The binder covered a surface where a strand of the target ran alongside a helix, with loops on either side. The target was an enterobacterial protein annotated as containing a cell envelope integrity TolA C-terminal domain. All structures and binding effects described here were computed, and none was measured.

Target sequence: MKRIITIAAVLFLVGCAHQGRENYNAQHNPAATTPNEYAQQMREYMSGAMAGIEHGKTCHIALKYDVSGLLMDVKSQGGDPTLCSQILHYMTDPRYPVPAAPAEMRSAPIVLDFNS

Starting design, an 83-residue minibinder: MRIVELVVRDANGVEYVVRVPLELLRELARSLESVEVEARNGDDRREVDLSAFRDDDGRLYVAAYIDEDPNGNQEARFFPIDV

Structure prediction before any mutation:
């Protein structure tokens, strides 16, 4: 750990050292307990996913969660190809974990409309 | 060396297989970066974006999707890896 990790830790500590040692969800909010809480978390998340995209674009995204509230599948269902591709990149980036779903929202796909 | 096999779909529902060493997935989870790897359906080849992470219990997950869909209709799948 000391010799090699010191070099990697110096580079990592500038931005992400604790993320590399901790679980994917260590920096996320706890799973929402209500749909309103989830919607608020997701609105903030969606704003980050669309950063830098010109206004007036849309993308329709379907999400599937497992019974524990972890994301299992993301599918774009149409919209602007550039926006949809950026959203998918963002949602699969472990630095930007997608909000976990509350229990009552885990049994069916969740559809989101991203509007830049 | 253990090989992990993942199945991803393109926008038309055509399935492609990714075969990668488990050690690569462990390194991706540590670095929090992604790589592009080849997936195959017979002679057909596609590039797949892979990233990996660990959940709160330390379980390894892999995110995979075909990055070269010209219509932007993509599906990313998340695979728990039992290790």
């Amino acid at each position: 750990m000391k010799r090699i990790i010191t070099i990697a830790a110096v580079l990592f500590l500038v931005g992400c050292a604790h993320q590399g040692r901790e679980n994917y969800n260590a920096q996320h909010n706890p799973a929402a307990t209500t749909p309103n809480e989830y919607a608020q978390q997701m609105r903030e998340y969606m704003s980050g996913a669309m950063a830098g995209i010109e206004h007036g674009k849309t993308c329709h995204i379907a999400l599937k969660y497992d019974v524990s509230g972890l994301l299992m599948d993301v599918k774009s269902q149409g919209g602007d190809p550039t926006l949809c591709s950026q959203i998918l990149h963002y949602m699969t980036d472990p630095r930007y974990p997608v909000p976990a779903a509350p229990a009552e929202m885990r049994s069916a796909p969740i559809v989101l409309d991203f509007n830049s | 060396m253990r090989i992990v096999e993942l199945v991803v779909r393109d926008a038309n529902g055509v399935e492609y297989v990714v075969r990668v060493p488990l050690e690569l997935l462990r390194e991706l989870a540590r670095s929090l970066e992604s790589v592009e790897v080849e997936a195959r359906n017979g002679d057909d080849r596609r590039e797949v974006d892979l990233s990996a992470f660990r959940d709160d219990d330390g379980r390894l997950y892999v995110a995979a999707y075909i990055d070269e869909d010209p219509n932007g209709n993509q599906e990313a799948r998340f695979f728990p890896i039992d290790v």

The binder's sixth strand paired with the target's strand through backbone hydrogen bonds to Met72, Val74 and Ser76. Its fourth and fifth strands faced the helix carrying Leu88, His89 and Thr92.

## Trial 1: Arg77 and Phe78

Leucine in place of Arg77, with isoleucine in place of Phe78, was predicted to impair binding severely. Leu77 settled against the target's Asp73, which arginine had only grazed. Phe78 had lain against target residues Leu71, Met72, Val74 and Thr92, and isoleucine no longer reached Val74 or Thr92. Nearby, the binder's Tyr65 and Asp67 lost their hydrogen bonds to the target's His89, although Asp49 gained one.

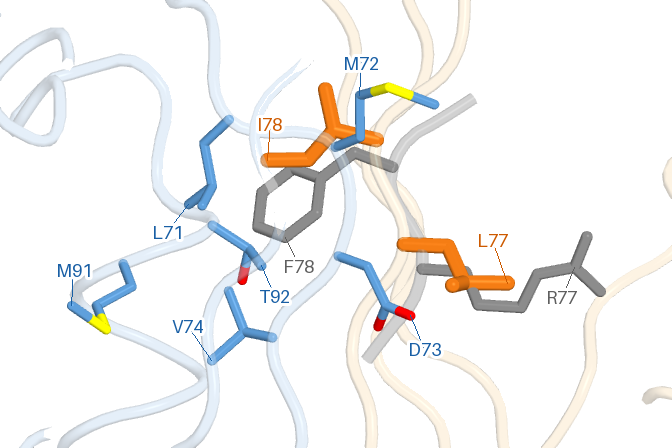
Leu77 and Ile78 near target residues Leu71 to Val74 and Thr92, with old side chains gray, new ones orange and the target's residues blue. The close-ups each come from a single predicted structure, whose polar contacts are dashed; a bond that most other predictions lack is treated as absent in the text.

## Trial 2: Phe78

Isoleucine in place of Phe78, this time alone, was strongly disfavored by the calculation. The binder could not be placed reliably on the target. This mutation was thus damaging by itself, perhaps because a short, branched side chain could not span the patch that the ring had covered.

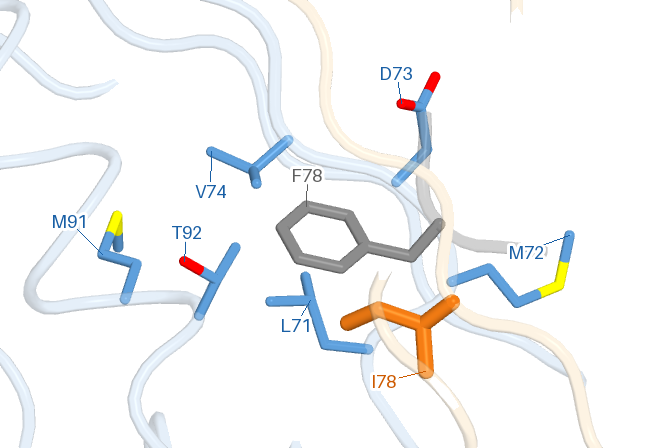
Isoleucine at binder position 78, with target residues Leu71, Met72, Val74 and Thr92.

## Trial 3: Phe78

Tryptophan in place of Phe78 was computed to be highly unfavorable. Again no dependable complex emerged. Aromatic character was evidently not enough, and the larger ring system may not have fitted between the target's strand and helix.

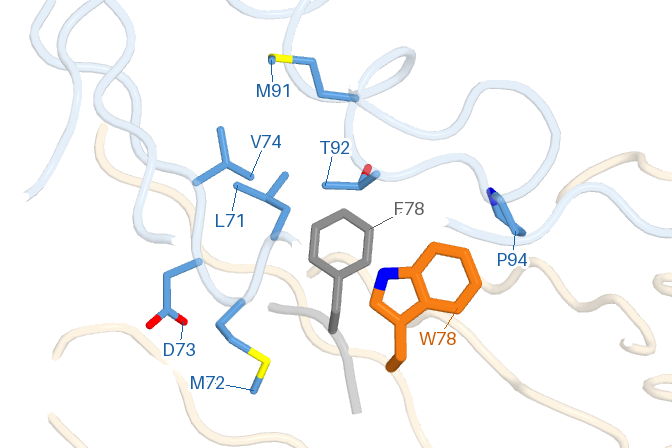
Tryptophan at binder position 78, with target residues Leu71, Met72, Val74 and Thr92.

## Trial 4: Tyr61

Isoleucine in place of Tyr61 was predicted to improve binding, and this design became the baseline. Both side chains, on the fifth strand, rested against the target's Leu70, and now the binder's Pro80 did too. A compact aliphatic residue that favors strands may have let the binder close more snugly around that leucine.

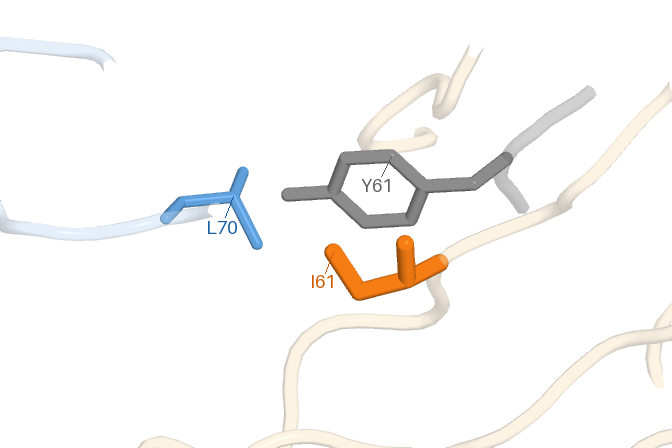
Isoleucine at binder position 61, beside the target's Leu70.

## Trial 5: Asp49

Histidine in place of Asp49 was favored by the calculation and joined Ile61 in the baseline. On the fourth strand, aspartate had brushed the target's His89, and histidine made similarly light contact with His89 and Thr92. The binder shifted, and its Asn73 gained a hydrogen bond to the backbone of the target's Gly78. The benefit may have come from that repositioning more than from the histidine's own contacts.

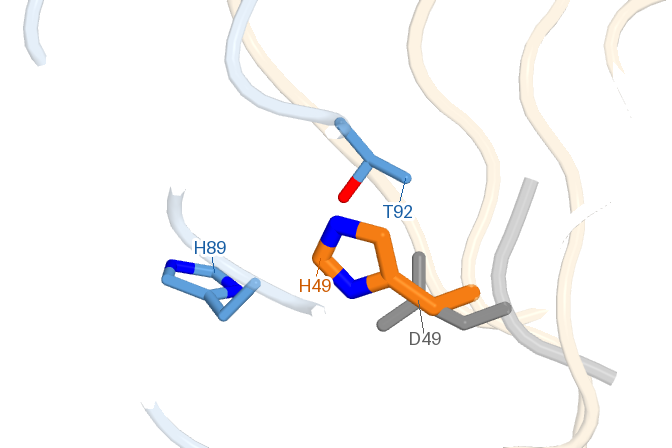
Histidine at binder position 49, with the target's His89 and Thr92.

## Trial 6: Glu36 and Ala63

Leucines in place of both Glu36 and Ala63 were predicted to be very harmful. Position 36 had no consistent contact with the target in either form. Leu63, on the fifth strand, met the target's Thr92 as alanine had, but the binder's Phe78 lost touch with that threonine, and Gln74 lost a hydrogen bond to the target's Ser76. Crowding at position 63 was a plausible cause, though the two mutations were not separated.

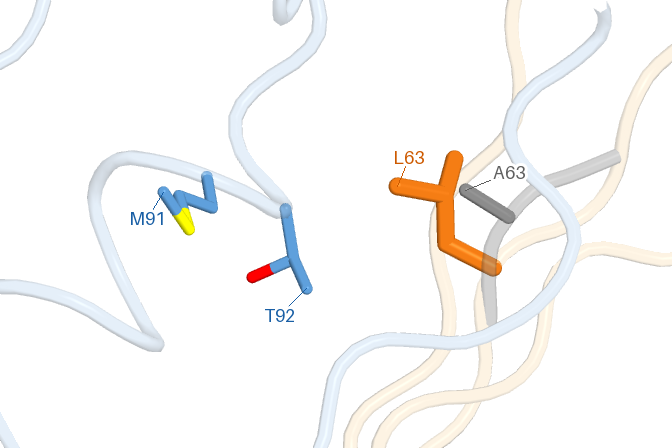
Leucine at binder position 63, with the target's Met91 and Thr92.

## Trial 7: Glu33 and Glu38

Methionine in place of Glu33, with asparagine in place of Glu38, was computed to be strongly unfavorable. Neither the loop position 33 nor the strand position 38 engaged the target steadily, before or after. The binder's Asn73 lost its bond to the target's Gly78, but the contacts did little to explain so large an effect.

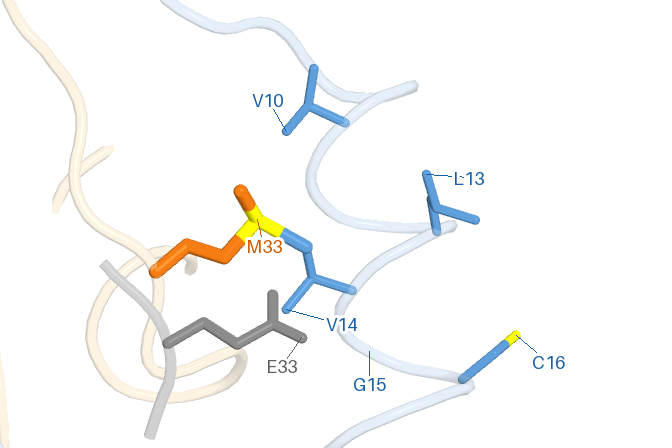
Methionine at binder position 33, with target residues Val10 and Leu13 to Cys16.

## Trial 8: Phe78

The calculation heavily disfavored aspartate in place of Phe78. It gave no trustworthy arrangement of the two proteins. A short, charged side chain would have surrendered the ring's nonpolar contacts and been costly to bury near the target's Leu71 and Val74.

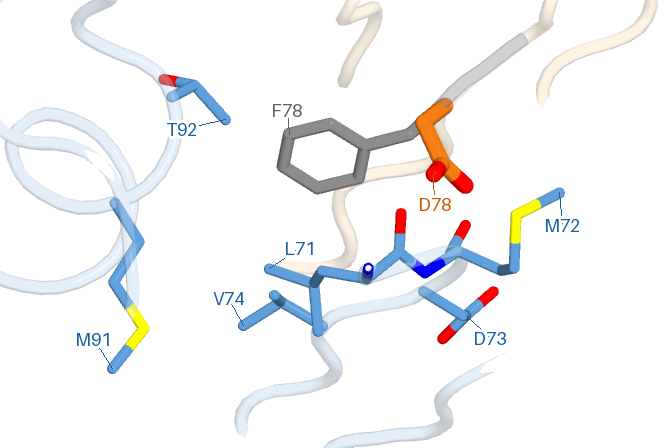
Aspartate at binder position 78, laid onto the earlier design's pose, with target residues Leu71, Met72, Val74 and Thr92.

## Trial 9: Gln74

Glycine in place of Gln74 was predicted to be harmless but no help, so the baseline kept glutamine. The side-chain contact with the target's Leu88 disappeared, while the hydrogen bonds to the target's Ser76 survived. This sixth-strand position seemed to contribute mainly through its backbone.

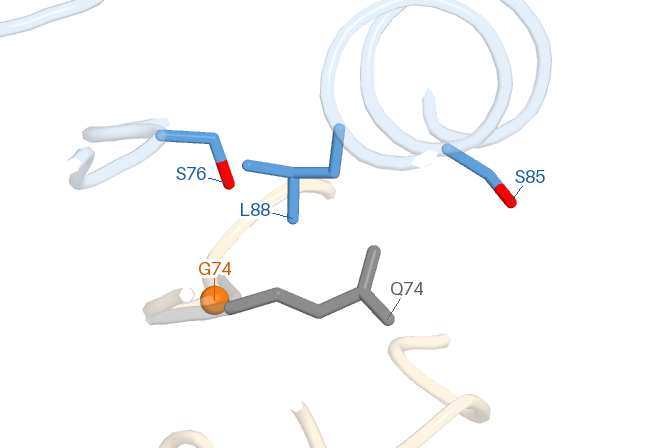
Glycine at binder position 74, with the target's Ser76, Ser85 and Leu88.

## Trial 10: Asn71

Serine in place of Asn71 left predicted binding essentially unchanged and was not retained. In this binder loop, asparagine had skimmed the target's Gly79 and Pro81, and serine skimmed only Pro81. Exchanging one small polar residue for another apparently mattered little at so loose a contact.

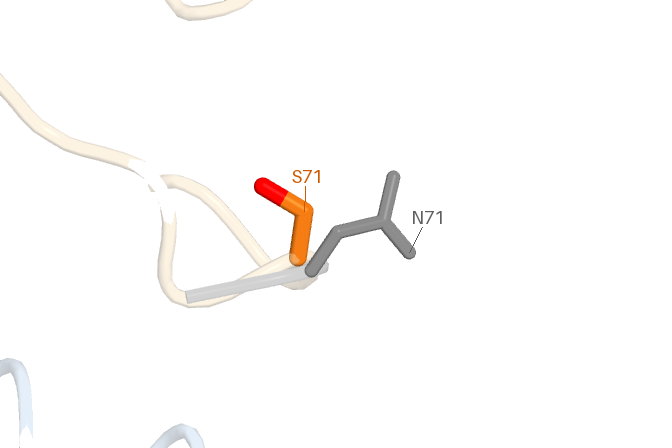
Serine at binder position 71, with no target residue close enough to be drawn.

## Trial 11: Ala63

Glutamine in place of Ala63 was predicted to impair binding greatly. It kept the contact with the target's Thr92 and added a hydrogen bond to that residue's backbone, while the binder's Arg9 formed a salt bridge with the target's Asp73. However, the binder moved: its Phe78 left Thr92, and its Gly72 and Asn73 lost their bonds to the target's Ser76 and Gly78. As with leucine, extra bulk here seemed to displace neighboring contacts, and new polar bonds did not compensate.

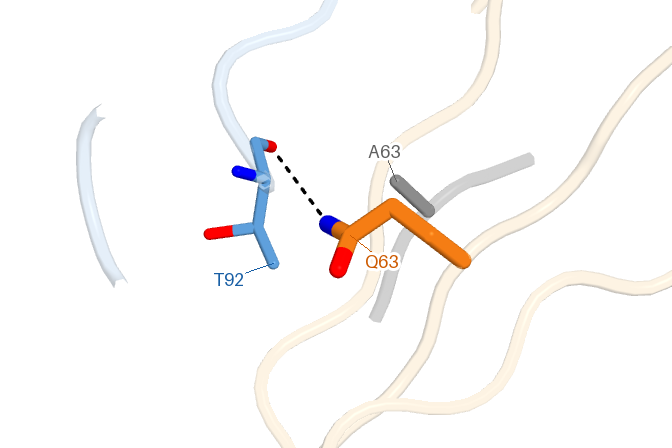
Glutamine at binder position 63, beside the target's Thr92.

## Trial 12: Phe78

Arginine in place of Phe78 was computed to be unfavorable, though less drastically than the other replacements there. It still lay along the target's Leu71 and Met72 and added a hydrogen bond to the Leu71 backbone, but it missed Val74 and Thr92. The binder shifted and lost the bond from its Asn73 to the target's Gly78. Arginine's long, flexible chain may have imitated part of the ring's packing without matching its shape.

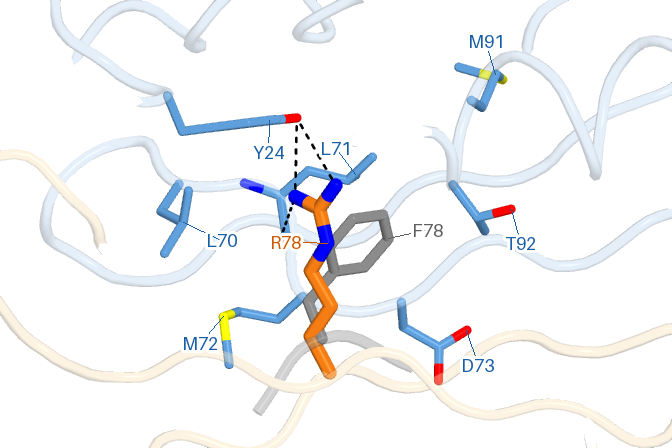
Arginine at binder position 78, with target residues including Leu71, Met72 and Thr92.

## Trial 13: Glu47

Tyrosine in place of Glu47 was computed to be neutral, and the baseline stood. Neither residue, on the fourth strand, made lasting contact with the target, so the new ring apparently had nothing to engage.

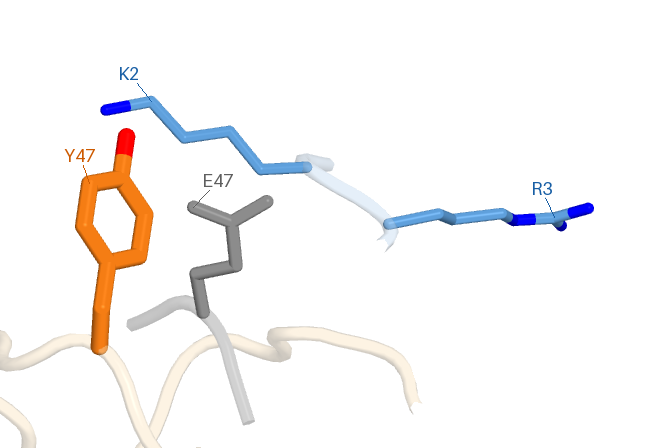
Tyrosine at binder position 47, with the target's Lys2 and Arg3.

## Trial 14: Ser51 and Ala76

Threonine in place of Ser51, with tyrosine in place of Ala76, was sharply disfavored by the calculation. No credible binding mode remained. Ser51 had hydrogen-bonded to the backbone of the target's Thr92, while Ala76 had paired with the target's Val74 and nestled against Leu88. Tyrosine may have been too large for that space, but the threonine could also have contributed.

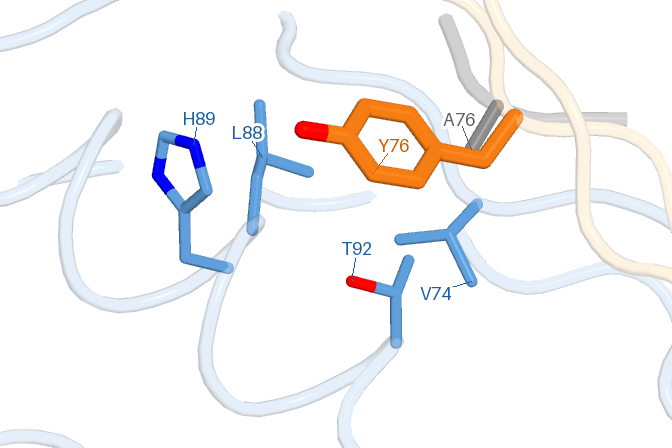
Tyrosine at binder position 76, with target residues Val74, Leu88, His89 and Thr92.

## Trial 15: Ala63

Glycine in place of Ala63 was predicted to be harmful. The contact with the target's Thr92 vanished, and the binder's Phe78 and Asn73 lost their hold on the target's Val74 and Gly78, respectively. Since larger residues had also fared poorly, a methyl group looked like the best fit. Glycine may also have loosened the strand.

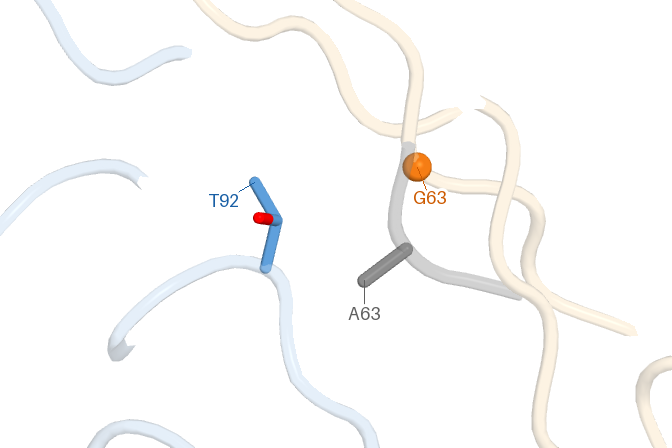
Glycine at binder position 63, beside the target's Thr92.

## Trial 16: Arg40 and Asp69

Tyrosine in place of Arg40, with serine in place of Asp69, was predicted to be helpful, and both entered the baseline. Position 40, on the third strand, had no persistent target contact either way. Asp69 had had none, whereas Ser69 lightly touched the target's Ser76, Pro81, Cys84 and Ser85. In the same binder loop, Asn71 gained a backbone hydrogen bond with the target's Gly79. An uncharged residue may have let the loop approach more closely, but neither mutation was tested alone.

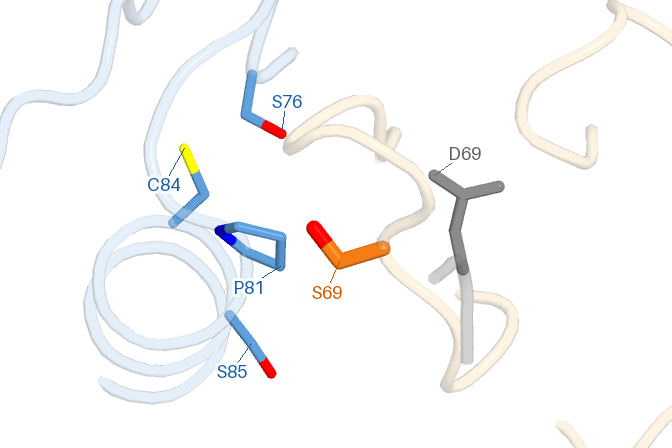
Serine at binder position 69, with target residues Ser76, Pro81, Cys84 and Ser85.

## The resulting design

The best design overall carried Tyr40, His49, Ile61 and Ser69. It was predicted to bind far better than the starting design, and its interface was modelled with confidence.

Final sequence: MRIVELVVRDANGVEYVVRVPLELLRELARSLESVEVEAYNGDDRREVHLSAFRDDDGRLIVAAYIDESPNGNQEARFFPIDV

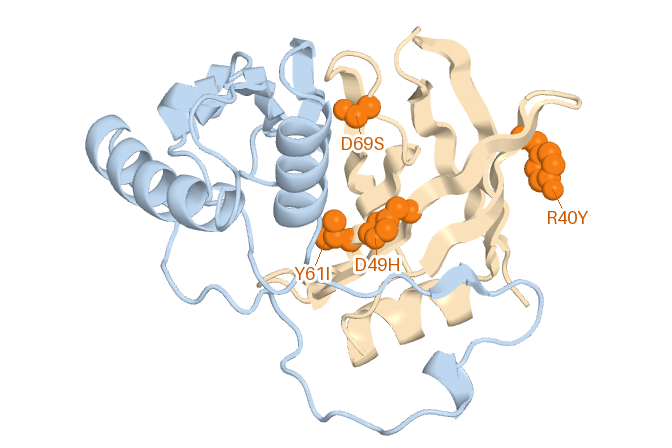
The whole final complex, with the target pale blue, the binder pale orange and side chains that differ from the start as orange spheres.

## What this target wants

The predictions favored a binder strand paired with the target's Met72, Val74 and Ser76, with backbone bonds continuing from the preceding loop to the target's Gly78 and Gly79. Among the residues tried, they preferred phenylalanine at binder position 78, bridging the target's strand and Thr92, alanine at 63 against that threonine, and isoleucine at 61 against the target's Leu70. Histidine at 49 was also favored, as was serine at 69 when paired with tyrosine at 40.

The binder's Ser51, Tyr65 and Ala76 held the target's helix in the models, though none was varied alone. The side chains at binder positions 47, 71 and 74 tolerated the changes tried. The calculations argued against replacing Phe78, enlarging or removing the methyl group of Ala63, trading nonpolar fit for an extra hydrogen bond, and assuming that residues without target contacts can be changed freely.